Mutational analysis of a nanobody designed against a DUF1273 protein

The target was a DUF1273 domain-containing protein from Eubacteriales: MGDKICCFAGHRTLPADKISHILKRLHEEIEKQIQSGITTFISGGALGFDQMAAAFIAAKKETGYAIDLILALPCRDQDARWDSKARNLYRYLLKSADEVVYVSDAYTVDCMKKRNRYMVDHSTHCICALLRN

The starting nanobody, numbered sequentially rather than by an antibody scheme, was: EVKLVESGGGLVQPGGSLRLSCAASGSTSSIRIMGWYRQTPGKQRDLVADILRGGSTAYGDSVKGRFTISRDNTKNTVYLQMNSLKPEDTAVYYCYGYTKGYGEYWGQGTQVTVSS

Structure prediction before any mutation:
């Protein structure tokens, strides 16, 4: 019997006019997975959906949910070209996470693919934000 | 604080096997991930394999099917069984552990050399 682990998959750019809907659906799906017995969530830490999802998990942990956040990151300098708001959220998530894994120390052409494979290899469930129109 | 000590490295011919061990000591109850990274000179460390406290494992593509990670929680020890070794597996292998609060812990590294 292994851990029940849920990963997230979604776009790096979220349509501004859909943000509220995505947030509502994400909240509902996270609650559904917690009710089904998921105790661990893995986020890739990328801009967009990954960070939004990780932030929800971090907030639920702060309110007392007995759940863990793993950040599975492609490289240590993923945020090197991000603006300050995105980097601040990223630093908060790094501090909040129960576990952080870097599949590579620095960027390589395949580090994102390796990170995604890592998440899939550990996960039993996935919340995917294919844009619902 | 956690201390990680590797053993089992060495020189082996292509097609051979080695078993790496990494014993953790100190405040080991807080270790959540244990695993192995490797590094060749002039290159970055890459994840070889890790194992979560619940037994879930992940492997790098180049070692999948040839390497097996396992964990003995009573000895706070992680093992890497390396079979069908190739010259490209030559690297320094680092034991890795993660704890919330203190972050990453690294062993000193053990050299693995695969050479005919």
């Amino acid at each position: 019997m292994g851990d029940k682990i849920c990963c997230f998959a979604g776009h790096r750019t979220l349509p501004a006019d859909k943000i509220s809907h995505i947030l509502k659906r994400l909240h509902e799906e996270i609650e559904k997975q917690i009710q089904s017995g998921i105790t661990t969530f893995i986020s890739g830490g990328a801009l967009g959906f990954d960070q939004m999802a990780a932030a929800f998990i971090a907030a639920k942990k702060e309110t007392g949910y007995a759940i863990d956040l793993i950040l599975a990151l492609p490289c240590r300098d993923q945020d090197a070209r991000w603006d300050s708001k995105a980097r601040n959220l990223y630093r908060y998530l790094l501090k909040s996470a129960d576990e952080v894994v870097y599949v590579s120390d620095a960027y390589t052409v395949d580090c994102m693919k390796k990170r995604n494979r890592y998440m899939v290899d550990h996960s039993t469930h996935c919340i995917c934000a294919l844009l619902r129109n | 604080e956690v201390k990680l000590v590797e053993s089992g490295g060495g020189l082996v011919q292509p097609g051979g096997s080695l078993r790496l061990s990494c014993a953790a000591s100190g405040s080991t109850s807080s270790i959540r991930i244990m695993g192995w990274y490797r590094q060749t000179p002039g290159k970055q460390r890459d994840l070889v394999a890790d194992i979560l406290r619940g037994g879930s494992t992940a492997y790098g593509d180049s070692v999948k099917g040839r390497f097996t990670i396992s964990r003995d929680n009573t000895k706070n020890t992680v093992y890497l069984q390396m079979n069908s070794l190739k010259p490209e597996d030559t690297a320094v292998y680092y034991c890795y552990g993660y704890t919330k609060g203190y972050g990453e812990y690294w062993g000193q590294g053990t050299q693995v050399t695969v050479s005919s």

All structures and binding changes were computed rather than measured, and reflect a structure prediction model's assessment of each variant's interface.

The first variant carried Asp50→Ser in CDR2, where the aspartate hydrogen-bonded to target Tyr118 and His122 and lay against that tyrosine. The predicted effect was unfavorable for binding, and the starting design remained the reference. Serine kept the packing and the histidine bond but lost the bond to target Tyr118, probably because it was too short to bridge both partners.

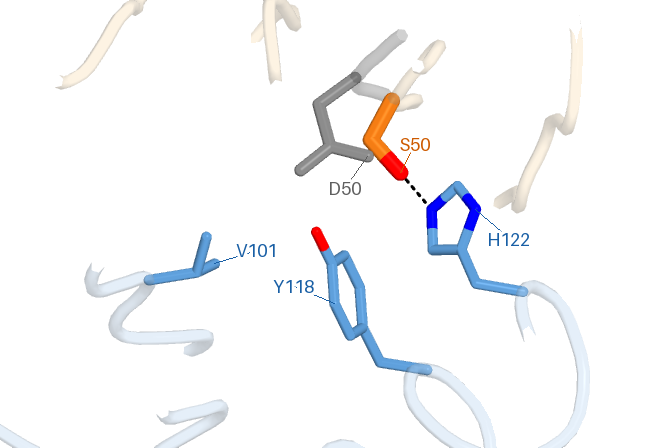
Asp50→Ser beside target Tyr118 and His122, with the old side chain gray, the new one orange and target residues blue. Here and below, any dashes link polar atoms that lie close in one sampled model; only those that persist from model to model count as bonds in the text.

Thr57→Ala altered a CDR2 residue that only grazed target Asp121 and His122. This variant was expected to attach about as firmly as the reference and was not kept. Alanine made the same marginal contacts, suggesting that the threonine hydroxyl contributed little.

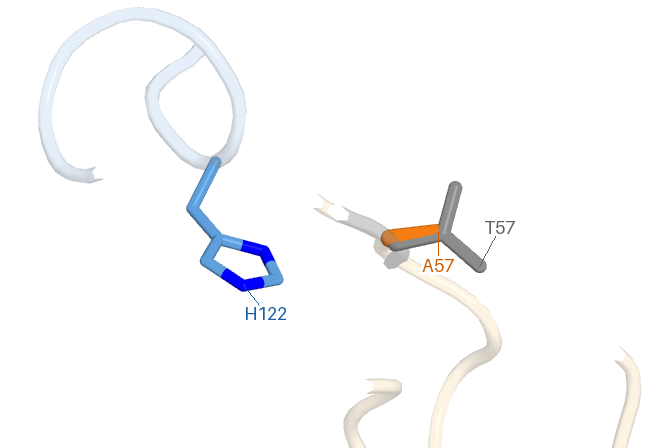
Thr57→Ala near target His122.

Arg32→Trp replaced a CDR1 arginine that formed salt bridges with target Asp68 and Glu99 and rested against target Asp98 and Glu99. Predicted affinity fell sharply. The variant could not be placed reliably on the target, plausibly because a bulky, neutral ring could not replace a positive charge in this acidic patch.

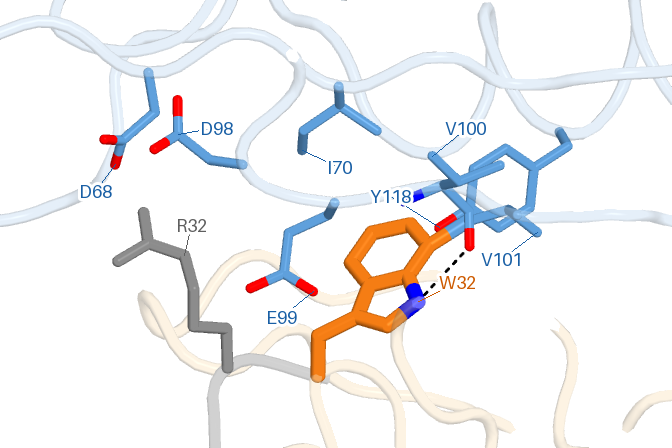
Arg32→Trp with target Asp68, Ile70, Asp98 and Glu99.

Arg32→Glu reversed that charge and was paired with Tyr98→Trp in CDR3, where the tyrosine lay against target Glu99 and Val100. Modelled affinity was far lower than that of the reference. No dependable binding geometry emerged. Repulsion between glutamate and the acidic patch was a likely cause, although the two mutations were not separated.

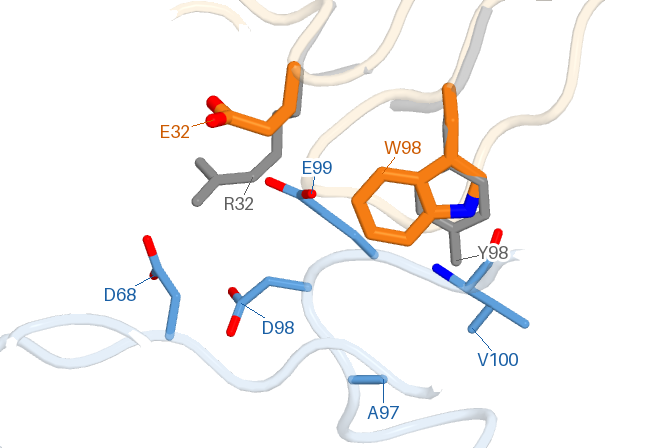
Arg32→Glu and Tyr98→Trp, laid onto the reference pose, with target Asp68, Asp98, Glu99 and Val100.

Gly101→Ala and Tyr102→Ser changed two CDR3 residues that had no persistent contact with the target. Tighter binding was computed for the pair, which became the reference. Neither new residue made a steady contact, so the contacts did not explain the gain; an effect on loop conformation was possible.

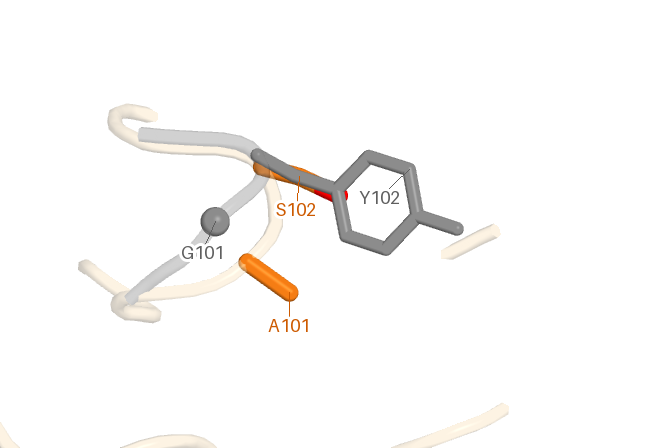
Gly101→Ala and Tyr102→Ser in the binder.

Tyr96→Met removed a CDR3 hydrogen bond to the backbone of target Val100. Association was predicted to be favored over the reference, and the mutation was carried forward. Methionine found no lasting partner on the target, while binder Gln44 gained packing against target Thr108. The bond was apparently dispensable, and a flexible side chain may have let the surfaces settle differently.

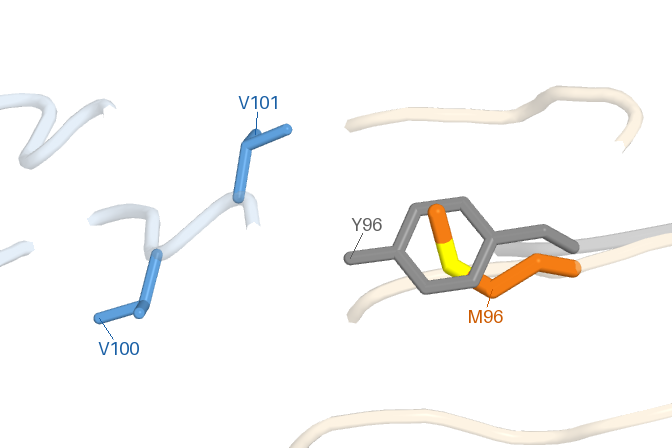
Tyr96→Met near target Val100 and Val101.

Ala101→Gly restored glycine at a CDR3 position still without steady target contact. The modelled effect on binding was unfavorable, so alanine stayed. Glycine also made no stable contact, and binder Gln44 lost its packing against target Thr108. Because glycine permits more backbone conformations, alanine may have helped by restraining the loop.

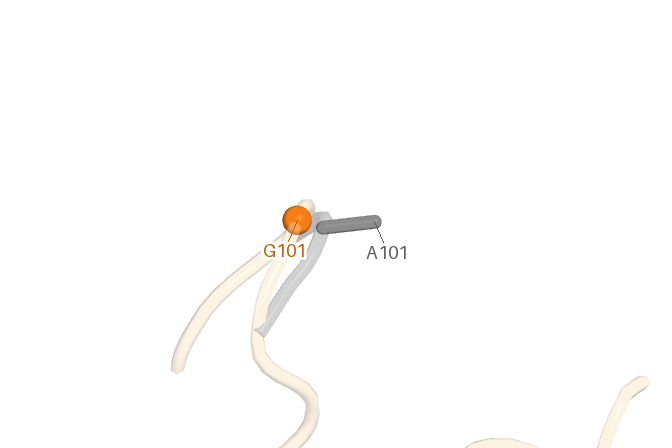
Ala101→Gly in the binder.

Ser56→Leu replaced a CDR2 serine that hydrogen-bonded to target His122. The resulting binder was predicted to attach much less firmly. Leucine lay against the histidine without bonding to it, and despite new contacts with target Asp3 and Thr40 elsewhere, the salt bridge from binder Lys64 to target Asp121 disappeared. The site seemed to suit a small polar group better than a larger hydrophobic one.

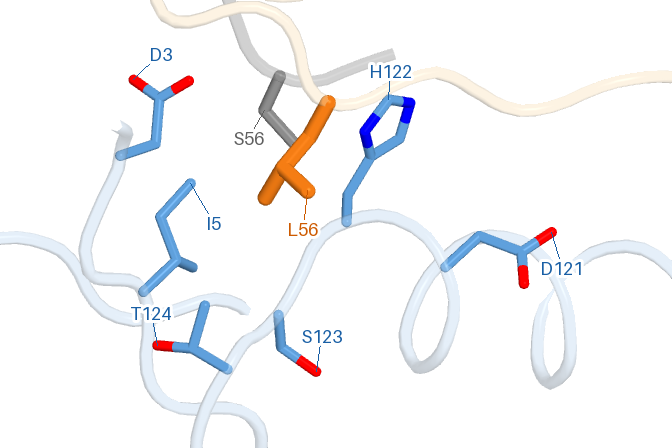
Ser56→Leu with target Asp3, Ile5, Asp121 and His122.

Tyr98→Ser shortened a CDR3 residue that leaned on target Glu99 and Val100 and by now also hydrogen-bonded to the latter's backbone. Predicted affinity rose, and this variant became the reference. Serine scarcely reached either residue, but binder Arg32 exchanged its packing against target Asp98 for packing against target Asp68 and Ile70 and a hydrogen bond to target Thr40. Removing the rigid ring may have let the arginine seat better.

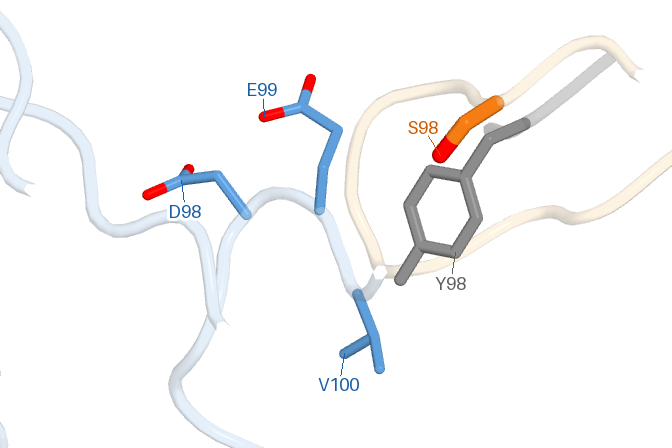
Tyr98→Ser beside target Asp98, Glu99 and Val100.

Tyr59→Asn changed a CDR2 residue that just brushed target Asp121. Computed affinity was lower than that of the reference. Asparagine was equally peripheral, yet binder Arg32 lost its newly acquired contacts. The tyrosine may therefore have supported the binding geometry indirectly.

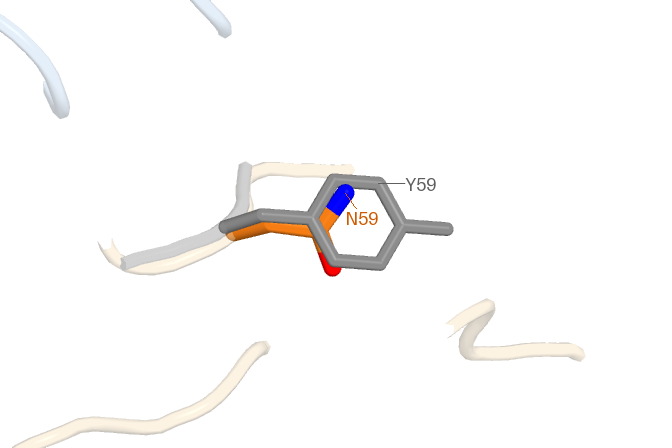
Tyr59→Asn in the binder.

Gly54→Ser and Thr57→Pro were combined in CDR2, where the glycine lightly touched target Gly2 and Asp3, and the threonine target Asp121 and His122. Much weaker binding was computed. Serine hydrogen-bonded to target Asp3 and proline stayed marginal, but binder Arg32 and Gln44 both lost packing. Either removing glycine or adding proline could have strained the loop.

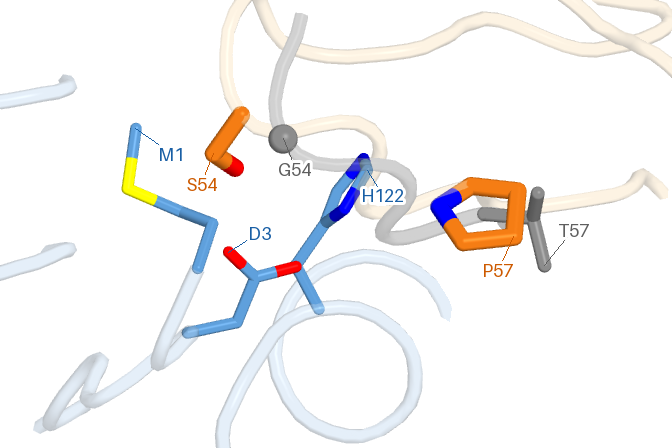
Gly54→Ser and Thr57→Pro with target Met1, Asp3 and His122.

Ile33→Leu in CDR1 was paired with Ala101→Ile in CDR3. The original isoleucine rested against target Glu99, while the alanine now shared a backbone hydrogen bond with target Asp98. Modelled association was strongly disfavored relative to the reference. Leucine made only glancing contacts, the backbone bond vanished, and binder Arg32 lost its salt bridge to target Glu99. Either change in shape might have disturbed the fit at the acidic patch.

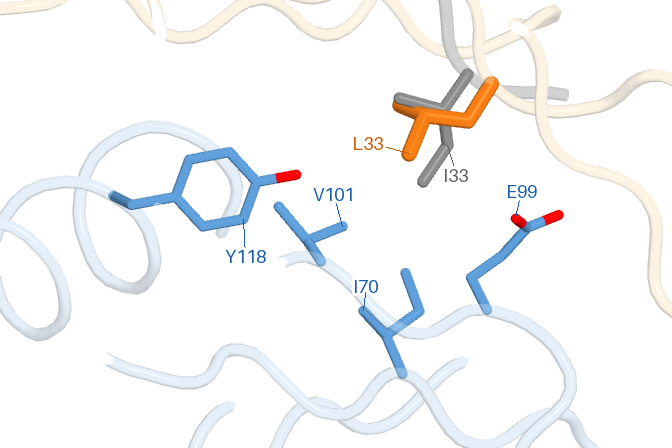
Ile33→Leu with target Ile70, Glu99, Val101 and Tyr118.

Ser98→Arg lengthened the CDR3 residue that scarcely reached target Glu99 and Val100. The predicted effect was roughly neutral for binding, and serine was retained. Arginine hydrogen-bonded to the backbone of target Val100 and packed against target Val100 and Val101, but binder Ser102 lost its bond to the backbone of target Ala97. These changes perhaps cancelled, and length alone appeared to be no obstacle here.

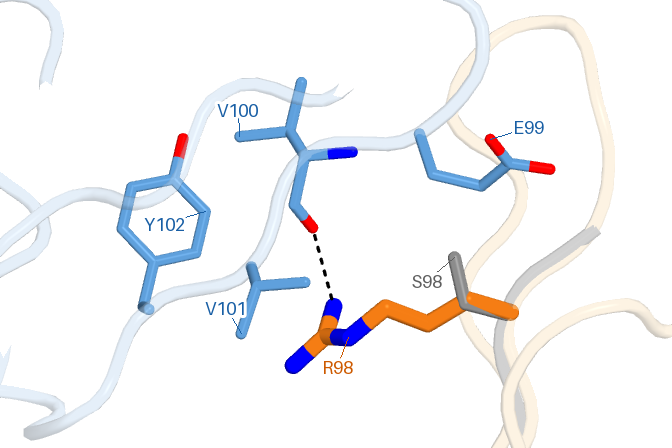
Ser98→Arg beside target Glu99, Val100, Val101 and Tyr102.

Thr57→His revisited the CDR2 position at the fringe of target Asp121 and His122. The variant was expected to hold the target with similar firmness and was not adopted. Histidine remained at the fringe, as alanine had, consistent with a side chain that mattered little to the interface.

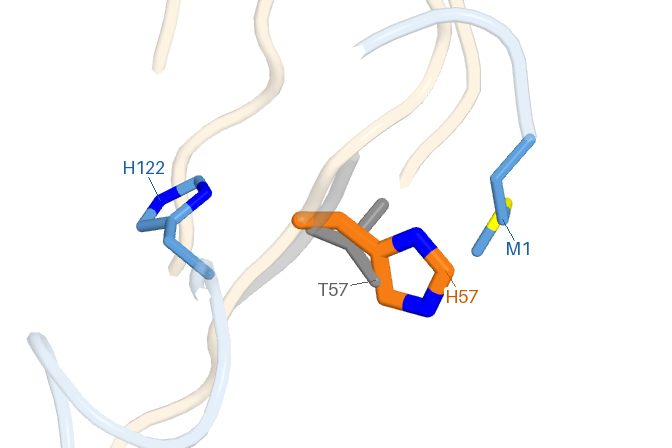
Thr57→His near target Met1 and His122.

Asp50→Ser and Ser56→Tyr altered both CDR2 residues that hydrogen-bonded to target His122, the aspartate also bonding to target Tyr118. Predicted affinity dropped steeply. No reliable pose was obtained. Each position had already proved sensitive alone, so disruption of their shared polar network was a plausible cause.

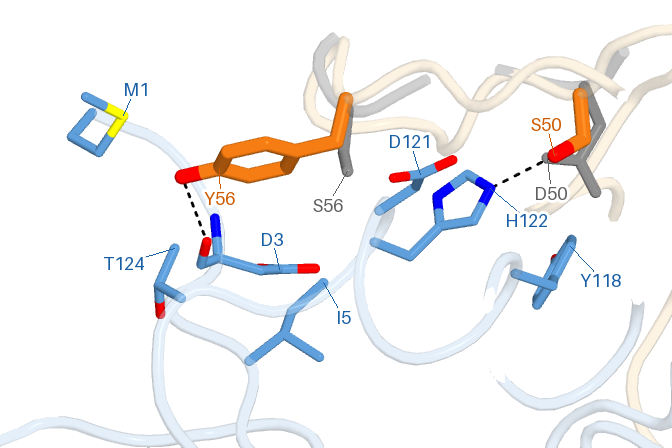
Asp50→Ser and Ser56→Tyr with target Asp3, Tyr118, Asp121 and His122.

Ala101→Glu and Glu104→Tyr were combined in CDR3, where the alanine backbone bonded to target Asp98 and the original glutamate formed a salt bridge with target Arg76. Association was computed to be heavily disfavored relative to the reference. Tyrosine packed along target Val100 to Tyr102 and hydrogen-bonded to that backbone, but both original interactions were lost, as was the bridge from binder Arg32 to target Glu99. The lost charge pairs, or a new carboxylate near the acidic patch, may have outweighed the gains.

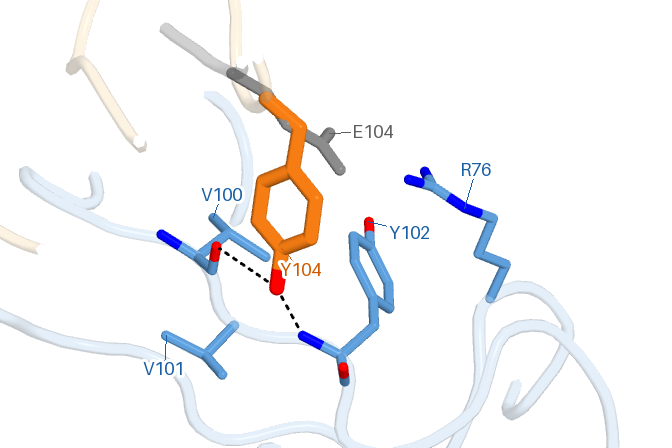
Glu104→Tyr with target Arg76, Val100, Val101 and Tyr102.

The best design combined Tyr96→Met, Tyr98→Ser, Gly101→Ala and Tyr102→Ser, had a confidently modelled interface, and was predicted to bind far better than the starting nanobody: EVKLVESGGGLVQPGGSLRLSCAASGSTSSIRIMGWYRQTPGKQRDLVADILRGGSTAYGDSVKGRFTISRDNTKNTVYLQMNSLKPEDTAVYYCMGSTKASGEYWGQGTQVTVSS

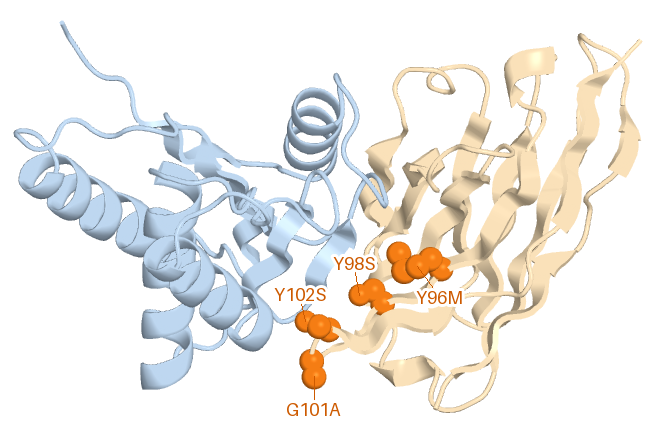
The final complex, with the target pale blue, the binder pale orange and side chains differing from the start as orange spheres.

Overall, the predictions favored a binder that engaged two sites. At target Asp68 and Glu99 they favored the positive charge of binder Arg32, with binder Lys100 adding a further salt bridge. At target Tyr118 and His122 they favored compact hydrogen-bonding side chains, binder Asp50 and Ser56. Binder framework residues Tyr37 and Gln44 to Leu47 also lay along target Tyr102 to Thr108, and binder Asp61, Lys64 and Glu104 paired with target Arg117, Asp121 and Arg76, respectively, although none of these was varied alone.

In CDR3, the predictions preferred methionine at 96 and serine at 98 to tyrosine, together with the small Ala101 and Ser102, which ultimately bonded to the target backbone at Ala97 and Asp98. Binder position 57 tolerated alanine or histidine, and position 98 arginine. The predictions argued against removing the charge of binder Arg32, shortening Asp50, enlarging Ser56 or replacing Tyr59 with asparagine and, less certainly because the mutations came in pairs, against stiffening CDR2 or enlarging Ala101. New contacts did not compensate when the two main sites were disturbed.